The target is a nuclear transport factor 2 family protein from a Chloroflexota bacterium: MQLSGDDRTAIQDLVSRYNMAHDTDDVDGWLDTFTEDATFITGRSRREGHAELREFFLHGGERLPNVRHITYNSVFEPIEGESERVMMHSDLLVFRADDPPVLVLTRRYHDTLRRDGGEWRFERREITAD

The starting binder is a nanobody of 116 residues: QVQLVESGGGLVRTGGSLRLSCAASGSGISILVAKWYRQAPGLQREWIATIYPGGLIDYASSVEGRFTGSRENEETVYLYLNNLEPEDTAVYYCEVLDDDSLISYWGQGTQVTVSS

A model of the two together, with the target as the first chain:
Amino acid sequence: MQLSGDDRTAIQDLVSRYNMAHDTDDVDGWLDTFTEDATFITGRSRREGHAELREFFLHGGERLPNVRHITYNSVFEPIEGESERVMMHSDLLVFRADDPPVLVLTRRYHDTLRRDGGEWRFERREITAD
Amino acid sequence: QVQLVESGGGLVRTGGSLRLSCAASGSGISILVAKWYRQAPGLQREWIATIYPGGLIDYASSVEGRFTGSRENEETVYLYLNNLEPEDTAVYYCEVLDDDSLISYWGQGTQVTVSS
Repeated sequence: MQLSGDDRTAIQDLVSRYNMAHDTDDVDGWLDTFTEDATFITGRSRREGHAELREFFLHGGERLPNVRHITYNSVFEPIEGESERVMMHSDLLVFRADDPPVLVLTRRYHDTLRRDGGEWRFERREITAD
Repeated sequence: QVQLVESGGGLVRTGGSLRLSCAASGSGISILVAKWYRQAPGLQREWIATIYPGGLIDYASSVEGRFTGSRENEETVYLYLNNLEPEDTAVYYCEVLDDDSLISYWGQGTQVTVSS
């Protein structure tokens, strides 16, 4: 599938909304970036659906104070025969918003995005160290 | 299941020092962030320090200058308690964020008792 310029802009907005919701402790905004049947994978841990994702967001990990998640270097990979799905791979940088800012960690995202009703959402998001 | 083990507590006299350790024994945990807390009898649990990747450490004002955190490796962090006073008597806990799963785990605590 060839992504339109409008699709790329919408996906960039999706990524920004995910990061902003995460960094402001907005669980509902964060969940809205995922499809209802989404899978979320961190190492050996796997969560499926909004109920498990909510539990992870609220209780599953230590939230770092005053951080900014920055997603960059997004590369799209078409899925043969699919017009409503695309794969995306990205770099993640997380900074403490100190003076000066401090790089805390780096990760990579491996995503499947799905378009439902004209809106893109994460159907699958995997976080890896490389 | 995952087991997080604090150790190094004990009885020490005023002005003494202890080294607490927090280790993920046999669990597959790789420590991304570690936090130290303490709880004295009848008081609320108090945050003491946060050890980040890359060497950044935040301290509560109550212990800054006397306590020092450190990271030995991806499985073990320490808290060095110096110039201890009776008011430092508490159960000390660590909480770690696993680098792989991004789930937090707590230990059962280690008792520190400072006598005059």

The site spans the target's strand residues Thr42, Ser45, Arg47, Arg96, Val102 to Leu105, Arg107 and Ile127, its helix residue Phe56, and loops that include Arg44 and much of His59 to Pro65. Numbering runs sequentially along each chain, not by an antibody scheme. All structures and changes in binding here are computed, not measured. Each candidate is made by mutating the current lead, initially the starting nanobody, which has no reliable placement on the target.

Would mutating Tyr52 to Arg and Glu95 to Arg disrupt binding to the target?

Prediction: Yes, binding is disrupted. The binder trades an aromatic ring in CDR2 and an acid in CDR3 for two positive charges. These may be unwelcome at an arginine-rich site, but neither design is placed well enough for contacts to explain the result.

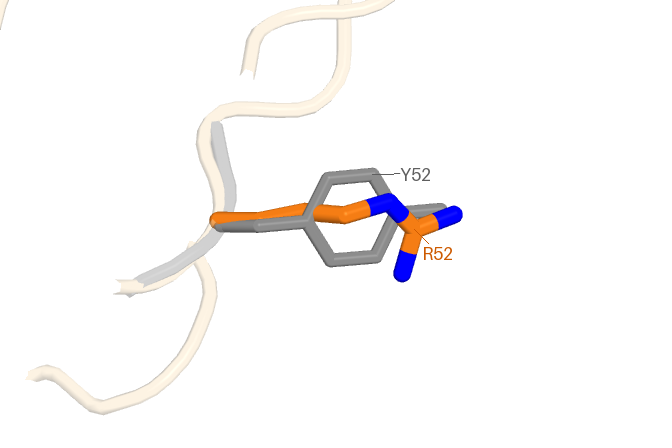
Tyr52 to Arg, with no target residue near enough to draw; close-ups show old side chains in gray, new ones in orange and target residues in blue. Each close-up shows one of several predicted models, with close polar atoms joined by dashes; the discussion ignores those that don't recur across predictions.

Does Asp100 to Glu render the nanobody less effective at binding the target?

Prediction: Yes, less effective. This CDR3 mutation keeps the negative charge and lengthens the side chain by one carbon. With both poses uncertain, the cause is unclear.

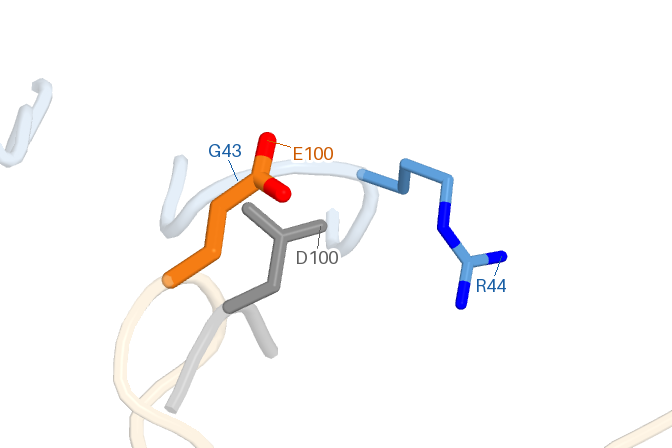
Asp100 to Glu, beside the target's Gly43 and Arg44.

Would the Asp100 to Tyr candidate outcompete the current lead for the target?

Prediction: No, plausibly it would lose. A bulky, neutral ring replaces the small acid, and again there are no trustworthy contacts to compare.

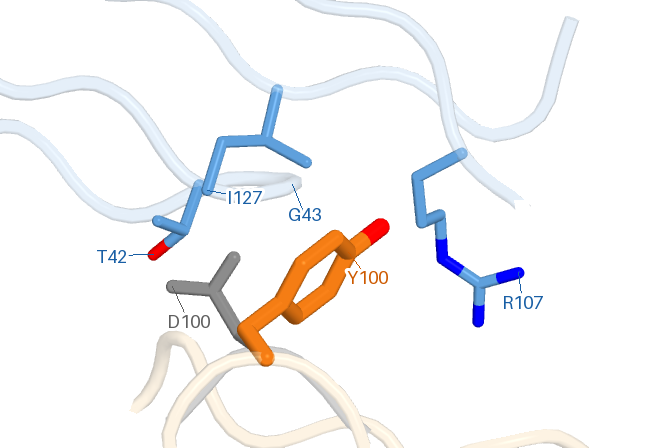
Asp100 to Tyr, with the target's Thr42, Gly43, Arg107 and Ile127.

Do Lys35 to Arg and Ile103 to Glu bring about stronger binding than that of the current lead?

Prediction: Yes, far stronger binding results, and a well-defined pose appears. In CDR1, Arg35 hydrogen-bonds to the backbone of the target's Gly60 and Glu62 and rests against its Leu64. In CDR3, Glu103 forms a salt bridge with the target's Arg47, hydrogen-bonds to its Ser45, and lies against both Ser45 and Phe56. Isoleucine could make neither polar interaction, though the gain cannot be assigned to one mutation. Both are carried forward in the new lead.

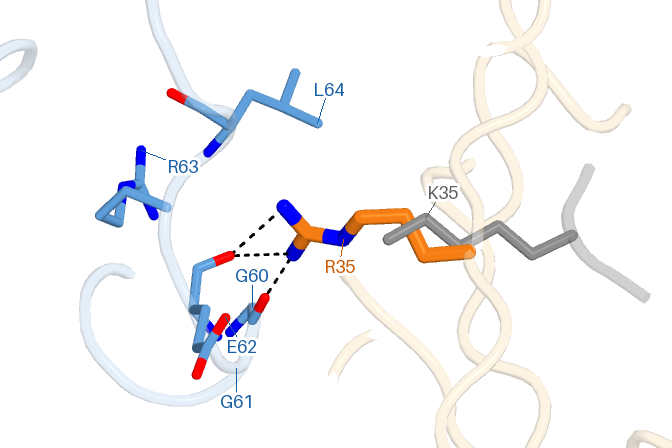
Lys35 to Arg, alongside the target's Gly60 to Leu64.

Would a candidate with Pro53 to Tyr and Ser101 to His bind better or worse than the current lead?

Prediction: Far worse. In the lead, Pro53 of CDR2 sits against the target's Val104, and the backbone of Ser101 in CDR3 hydrogen-bonds to the target's Thr42. The candidate has no dependable pose. Either new ring could crowd the interface.

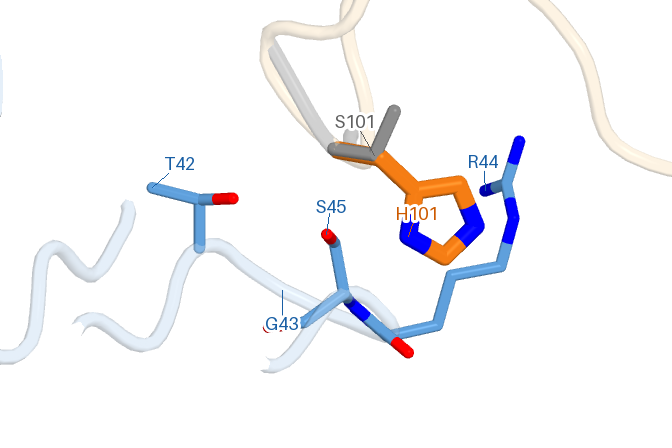
Ser101 to His, with the target's Thr42 to Ser45.

Would Ser101 to Tyr disrupt binding to the target?

Prediction: Yes, severely. This mutation alone leaves the placement uncertain. Serine's hydrogen bond to the target's Thr42 uses backbone atoms that tyrosine also has, so the likelier problem is fitting a large side chain where the chains run close together.

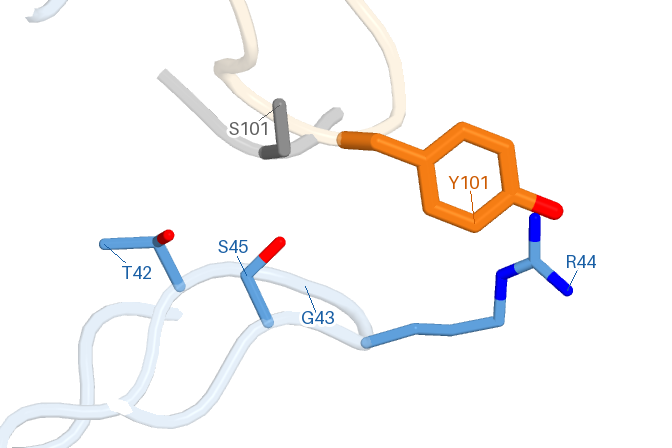
Ser101 to Tyr, near the target's Thr42 to Ser45.

Do Asp100 to Lys and Ser101 to Thr render the binder less effective?

Prediction: Yes, far less effective, with no settled pose. In the lead, Asp100 lies against the target's Arg44, pairing with its charge and hydrogen-bonding to its backbone. Lysine probably turns that attraction into repulsion, although threonine's added branch may also contribute.

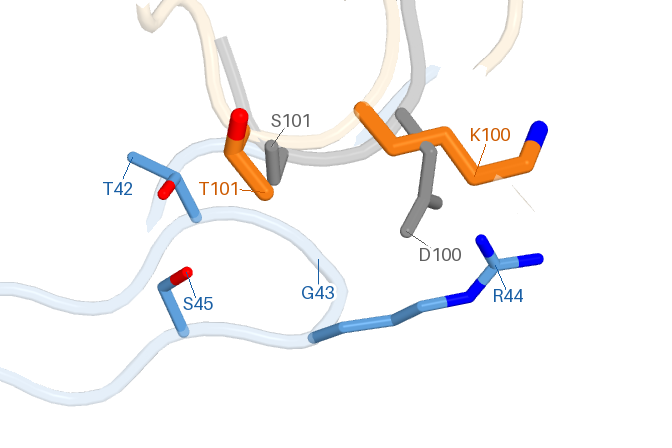
Asp100 to Lys and Ser101 to Thr, with the target's Thr42 to Ser45.

Would a candidate with Leu32 to Ile and Asp100 to Glu outcompete the current lead?

Prediction: No, it would probably lose. In CDR1, Ile32 touches the target's Leu105 as leucine does. Glu100 keeps the salt bridge with the target's Arg44 but gives up the backbone hydrogen bond and close packing. Since Glu100 also fares worse alone in the starting nanobody, length seems to matter here as well as charge.

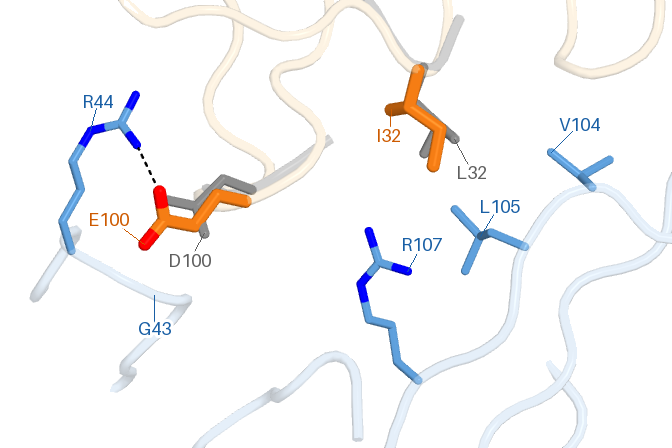
Leu32 to Ile and Asp100 to Glu, with target residues including Arg44 and Leu105.

Does Ser101 to His, on its own, bring about stronger binding than that of the current lead?

Prediction: No, binding weakens sharply. The pose that holds the binder's backbone against the target's Thr42 is no longer reliable. Histidine is thus enough for a large loss even with the binder's Pro53 intact.

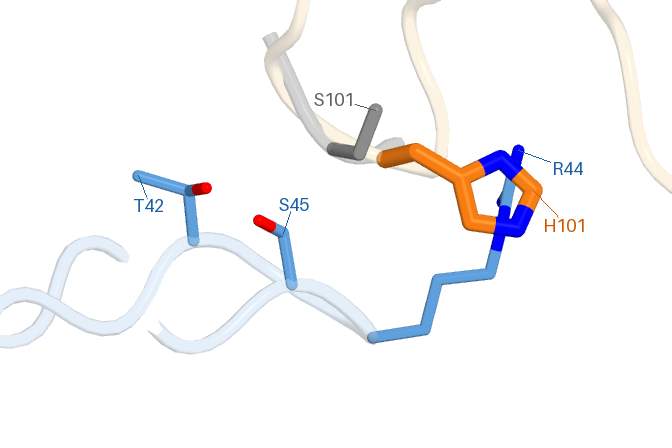
Ser101 to His, beside the target's Thr42, Arg44 and Ser45.

Would the Ser104 to Asp candidate bind better or worse than the current lead?

Prediction: Worse. Ser104 in CDR3 only grazes the target's His59 and Gly60, while aspartate presses against that glycine. Elsewhere, the binder's Arg35 loses its hydrogen bond to target Gly60 and its contact with target Leu64, and the binder's Tyr52 leaves target Val104. One closer contact appears to come at the expense of others.

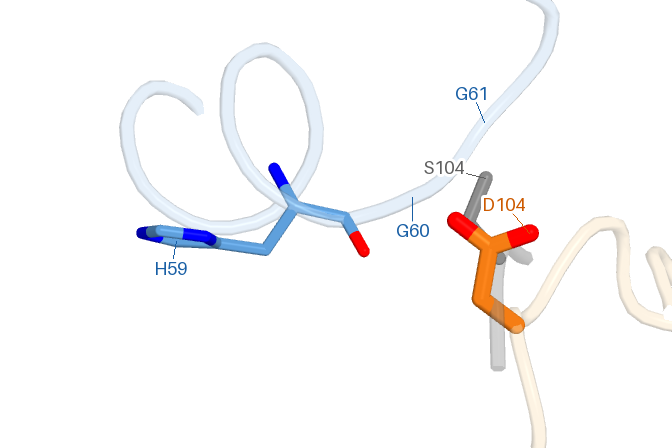
Ser104 to Asp, with the target's His59, Gly60 and Gly61.

Would Arg35 to Gln disrupt binding to the target?

Prediction: No, it enhances binding. Arginine's contacts with the target's Gly60, Glu62 and Leu64 give way to packing against its Arg63 and a hydrogen bond to that residue's backbone. A shorter, neutral amide may suit this loop because it can bond to the backbone without bringing positive charge near an arginine. This candidate becomes the current lead.

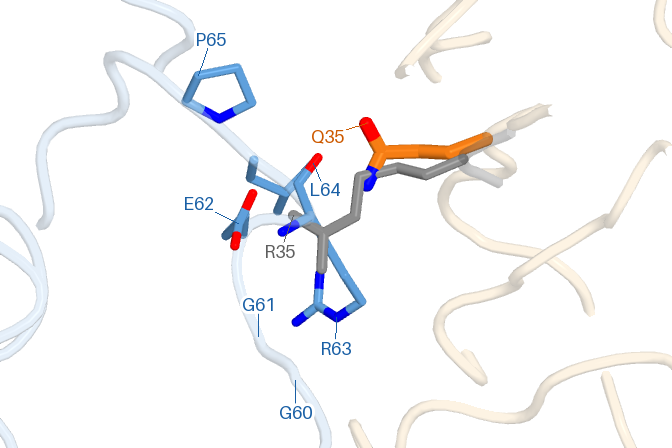
Arg35 to Gln, alongside the target's Gly60 to Pro65.

Do Gln35 to Trp and Ser101 to His render the binder less effective?

Prediction: Yes, far less effective, and the placement becomes doubtful. Tryptophan removes the amide that bonds to the backbone of the target's Arg63. Ser101 only brushes the target's Thr42, Arg44, Ser45 and Phe56 in this lead, but given histidine's earlier cost, tryptophan's share of the loss is unknown.

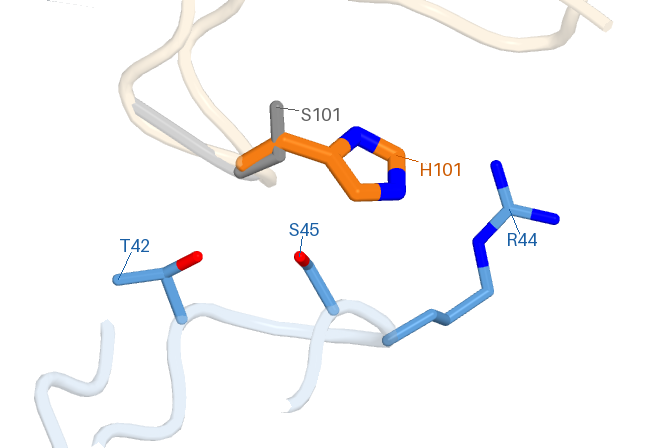
Ser101 to His, near the target's Thr42, Arg44 and Ser45.

Would a candidate with Leu56 to Gln and Glu95 to Gln outcompete the current lead?

Prediction: Yes, plausibly it would. In CDR2, Leu56 touches the target's Arg96, Pro100 and Val102, whereas Gln56 keeps only the valine. Gln95 exchanges a salt bridge with the target's Arg63 for hydrogen bonds to the backbone of its His59 and Glu62. The binder's Gln35 loses its bond to target Arg63 but meets target Leu64, and framework Tyr37 gains packing and a hydrogen bond with target Glu62. A better fit along this loop may outweigh the losses, though neither mutation is tested alone. Both pass into the current lead.

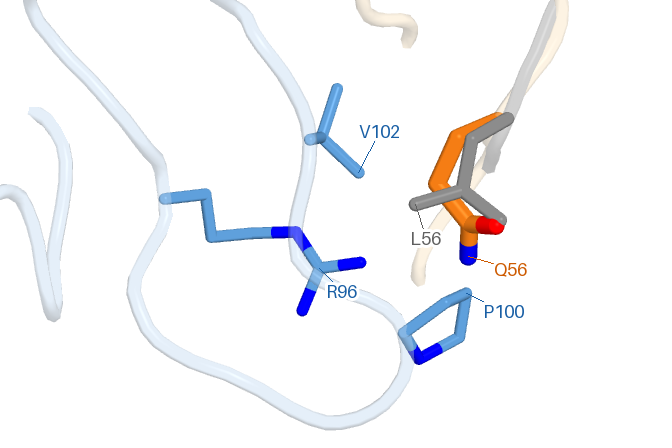
Leu56 to Gln, with the target's Arg96, Pro100 and Val102.

Do Ile29 to Tyr and Leu102 to Glu bring about stronger binding than that of the current lead?

Prediction: No, binding weakens greatly, and no clear pose remains. Ile29 in CDR1 merely skims the target's Arg44, but Leu102 in CDR3 nestles among the target's Phe56, Leu105 and Ile127. Putting a charge into that hydrophobic patch is a likely cost, although the tyrosine may add to it.

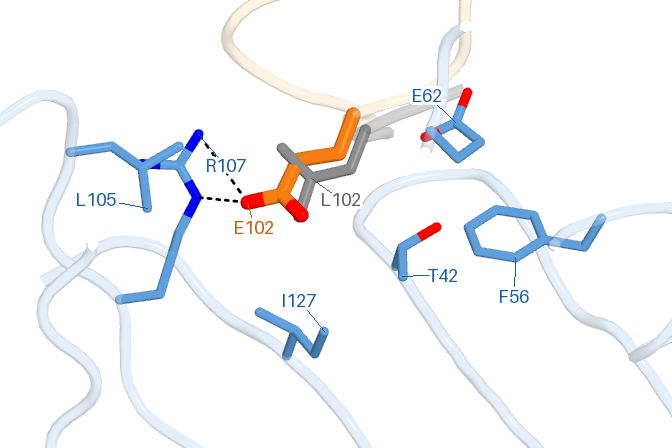
Leu102 to Glu, among target residues including Phe56, Leu105 and Ile127.

Would the Glu103 to Pro candidate bind better or worse than the current lead?

Prediction: Far worse, with an uncertain placement. Proline cannot reproduce glutamate's salt bridge to the target's Arg47 or its hydrogen bond to the target's Ser45. Its ring may also distort the CDR3 backbone.

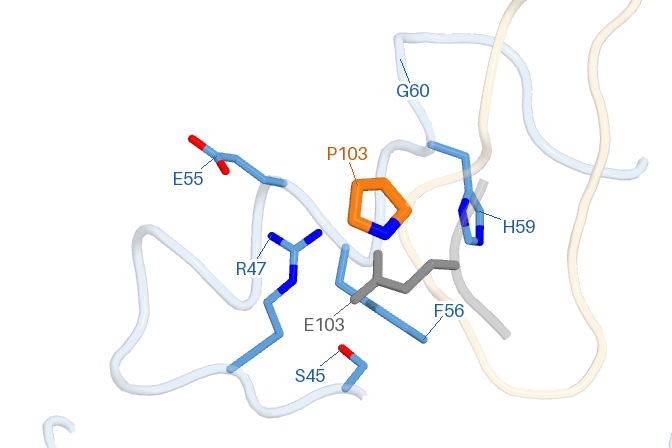
Glu103 to Pro, with target residues including Ser45, Arg47 and Phe56.

Would Ser101 to His disrupt binding when made in the current lead?

Prediction: Yes, binding is badly disrupted. Serine makes its backbone bond to the target's Thr42 and rests on its Arg44, while histidine scarcely reaches the target's Gly43 and Arg44. The nanobody shifts: its Trp47 and Thr50 meet target Pro65, its Gln35 moves from target Leu64 back to Arg63, and its Tyr37 lets go of target Glu62. This again suggests too little room for a ring.

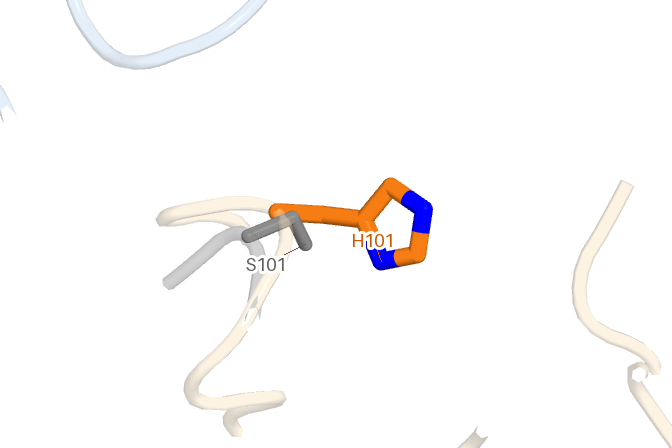
Ser101 to His, with the old binder laid onto the new pose and no target residue near enough to draw.

Do Leu32 to Val and Asp99 to Leu render the binder less effective?

Prediction: Yes, less effective. The shorter Val32 touches the target's Val104 instead of its Leu105. In CDR3, Leu99 retains a backbone hydrogen bond to the target's Arg107 but loses aspartate's salt bridge to it. Other contacts rearrange, with the binder's Gln35 gaining bonds to the backbone of target Glu62 and Arg63 while leaving Leu64. The missing charge pair, the altered packing or both could explain the decline.

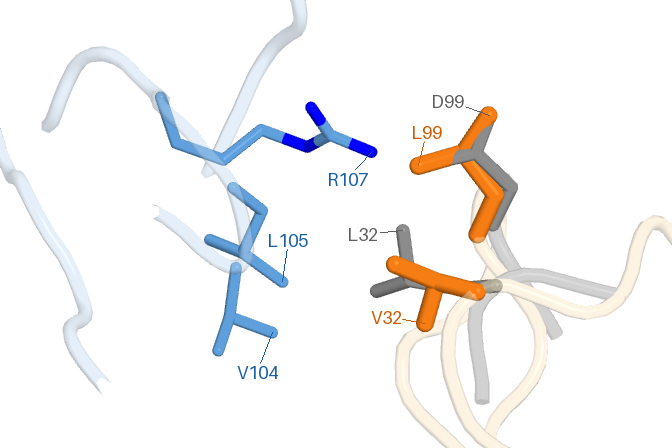
Leu32 to Val and Asp99 to Leu, with the target's Val104, Leu105 and Arg107.

The best design overall carries Lys35 to Gln, Leu56 to Gln, Glu95 to Gln and Ile103 to Glu. It has a confidently modelled interface and is predicted to bind far better than the starting nanobody.

Its sequence is: QVQLVESGGGLVRTGGSLRLSCAASGSGISILVAQWYRQAPGLQREWIATIYPGGQIDYASSVEGRFTGSRENEETVYLYLNNLEPEDTAVYYCQVLDDDSLESYWGQGTQVTVSS

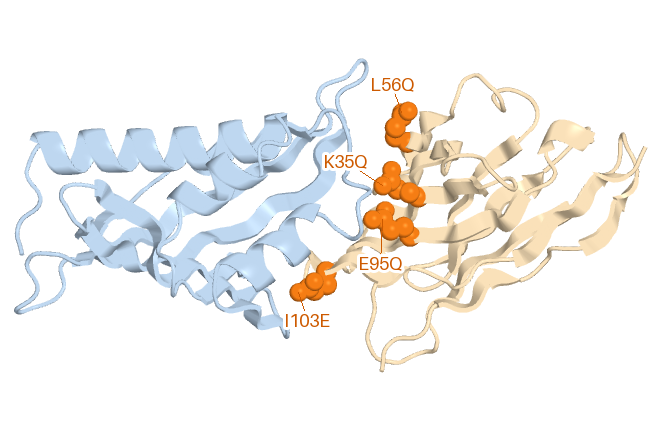
The whole final complex, with the target in pale blue, the binder in pale orange and side chains that differ from the start as orange spheres.

What does this target want from a binder?

The predictions favor an acidic CDR3 facing the target's arginines: binder Asp98 and Asp100 pair with target Arg44, Asp99 with target Arg107, and Glu103 with target Arg47. Amid these acids, they favor a small serine at 101, whose backbone meets the target's Thr42, and a leucine at 102 for the hydrophobic patch. The binder's Leu32, Tyr52 and Pro53 extend the packing over the target's Val102, Val104 and Leu105.

Along the target's loop from His59 to Leu64, neutral polar side chains do well: Gln35, Tyr37 and Gln95, the last tested only together with Gln56. In the binder, the predictions argue against rings at 101, glutamate or tyrosine at 100, proline at 103 and aspartate at 104. Paired mutations suggest, less firmly, avoiding a charge at 102, arginines at 52 and 95, lysine at 100 and loss of the acid at 99.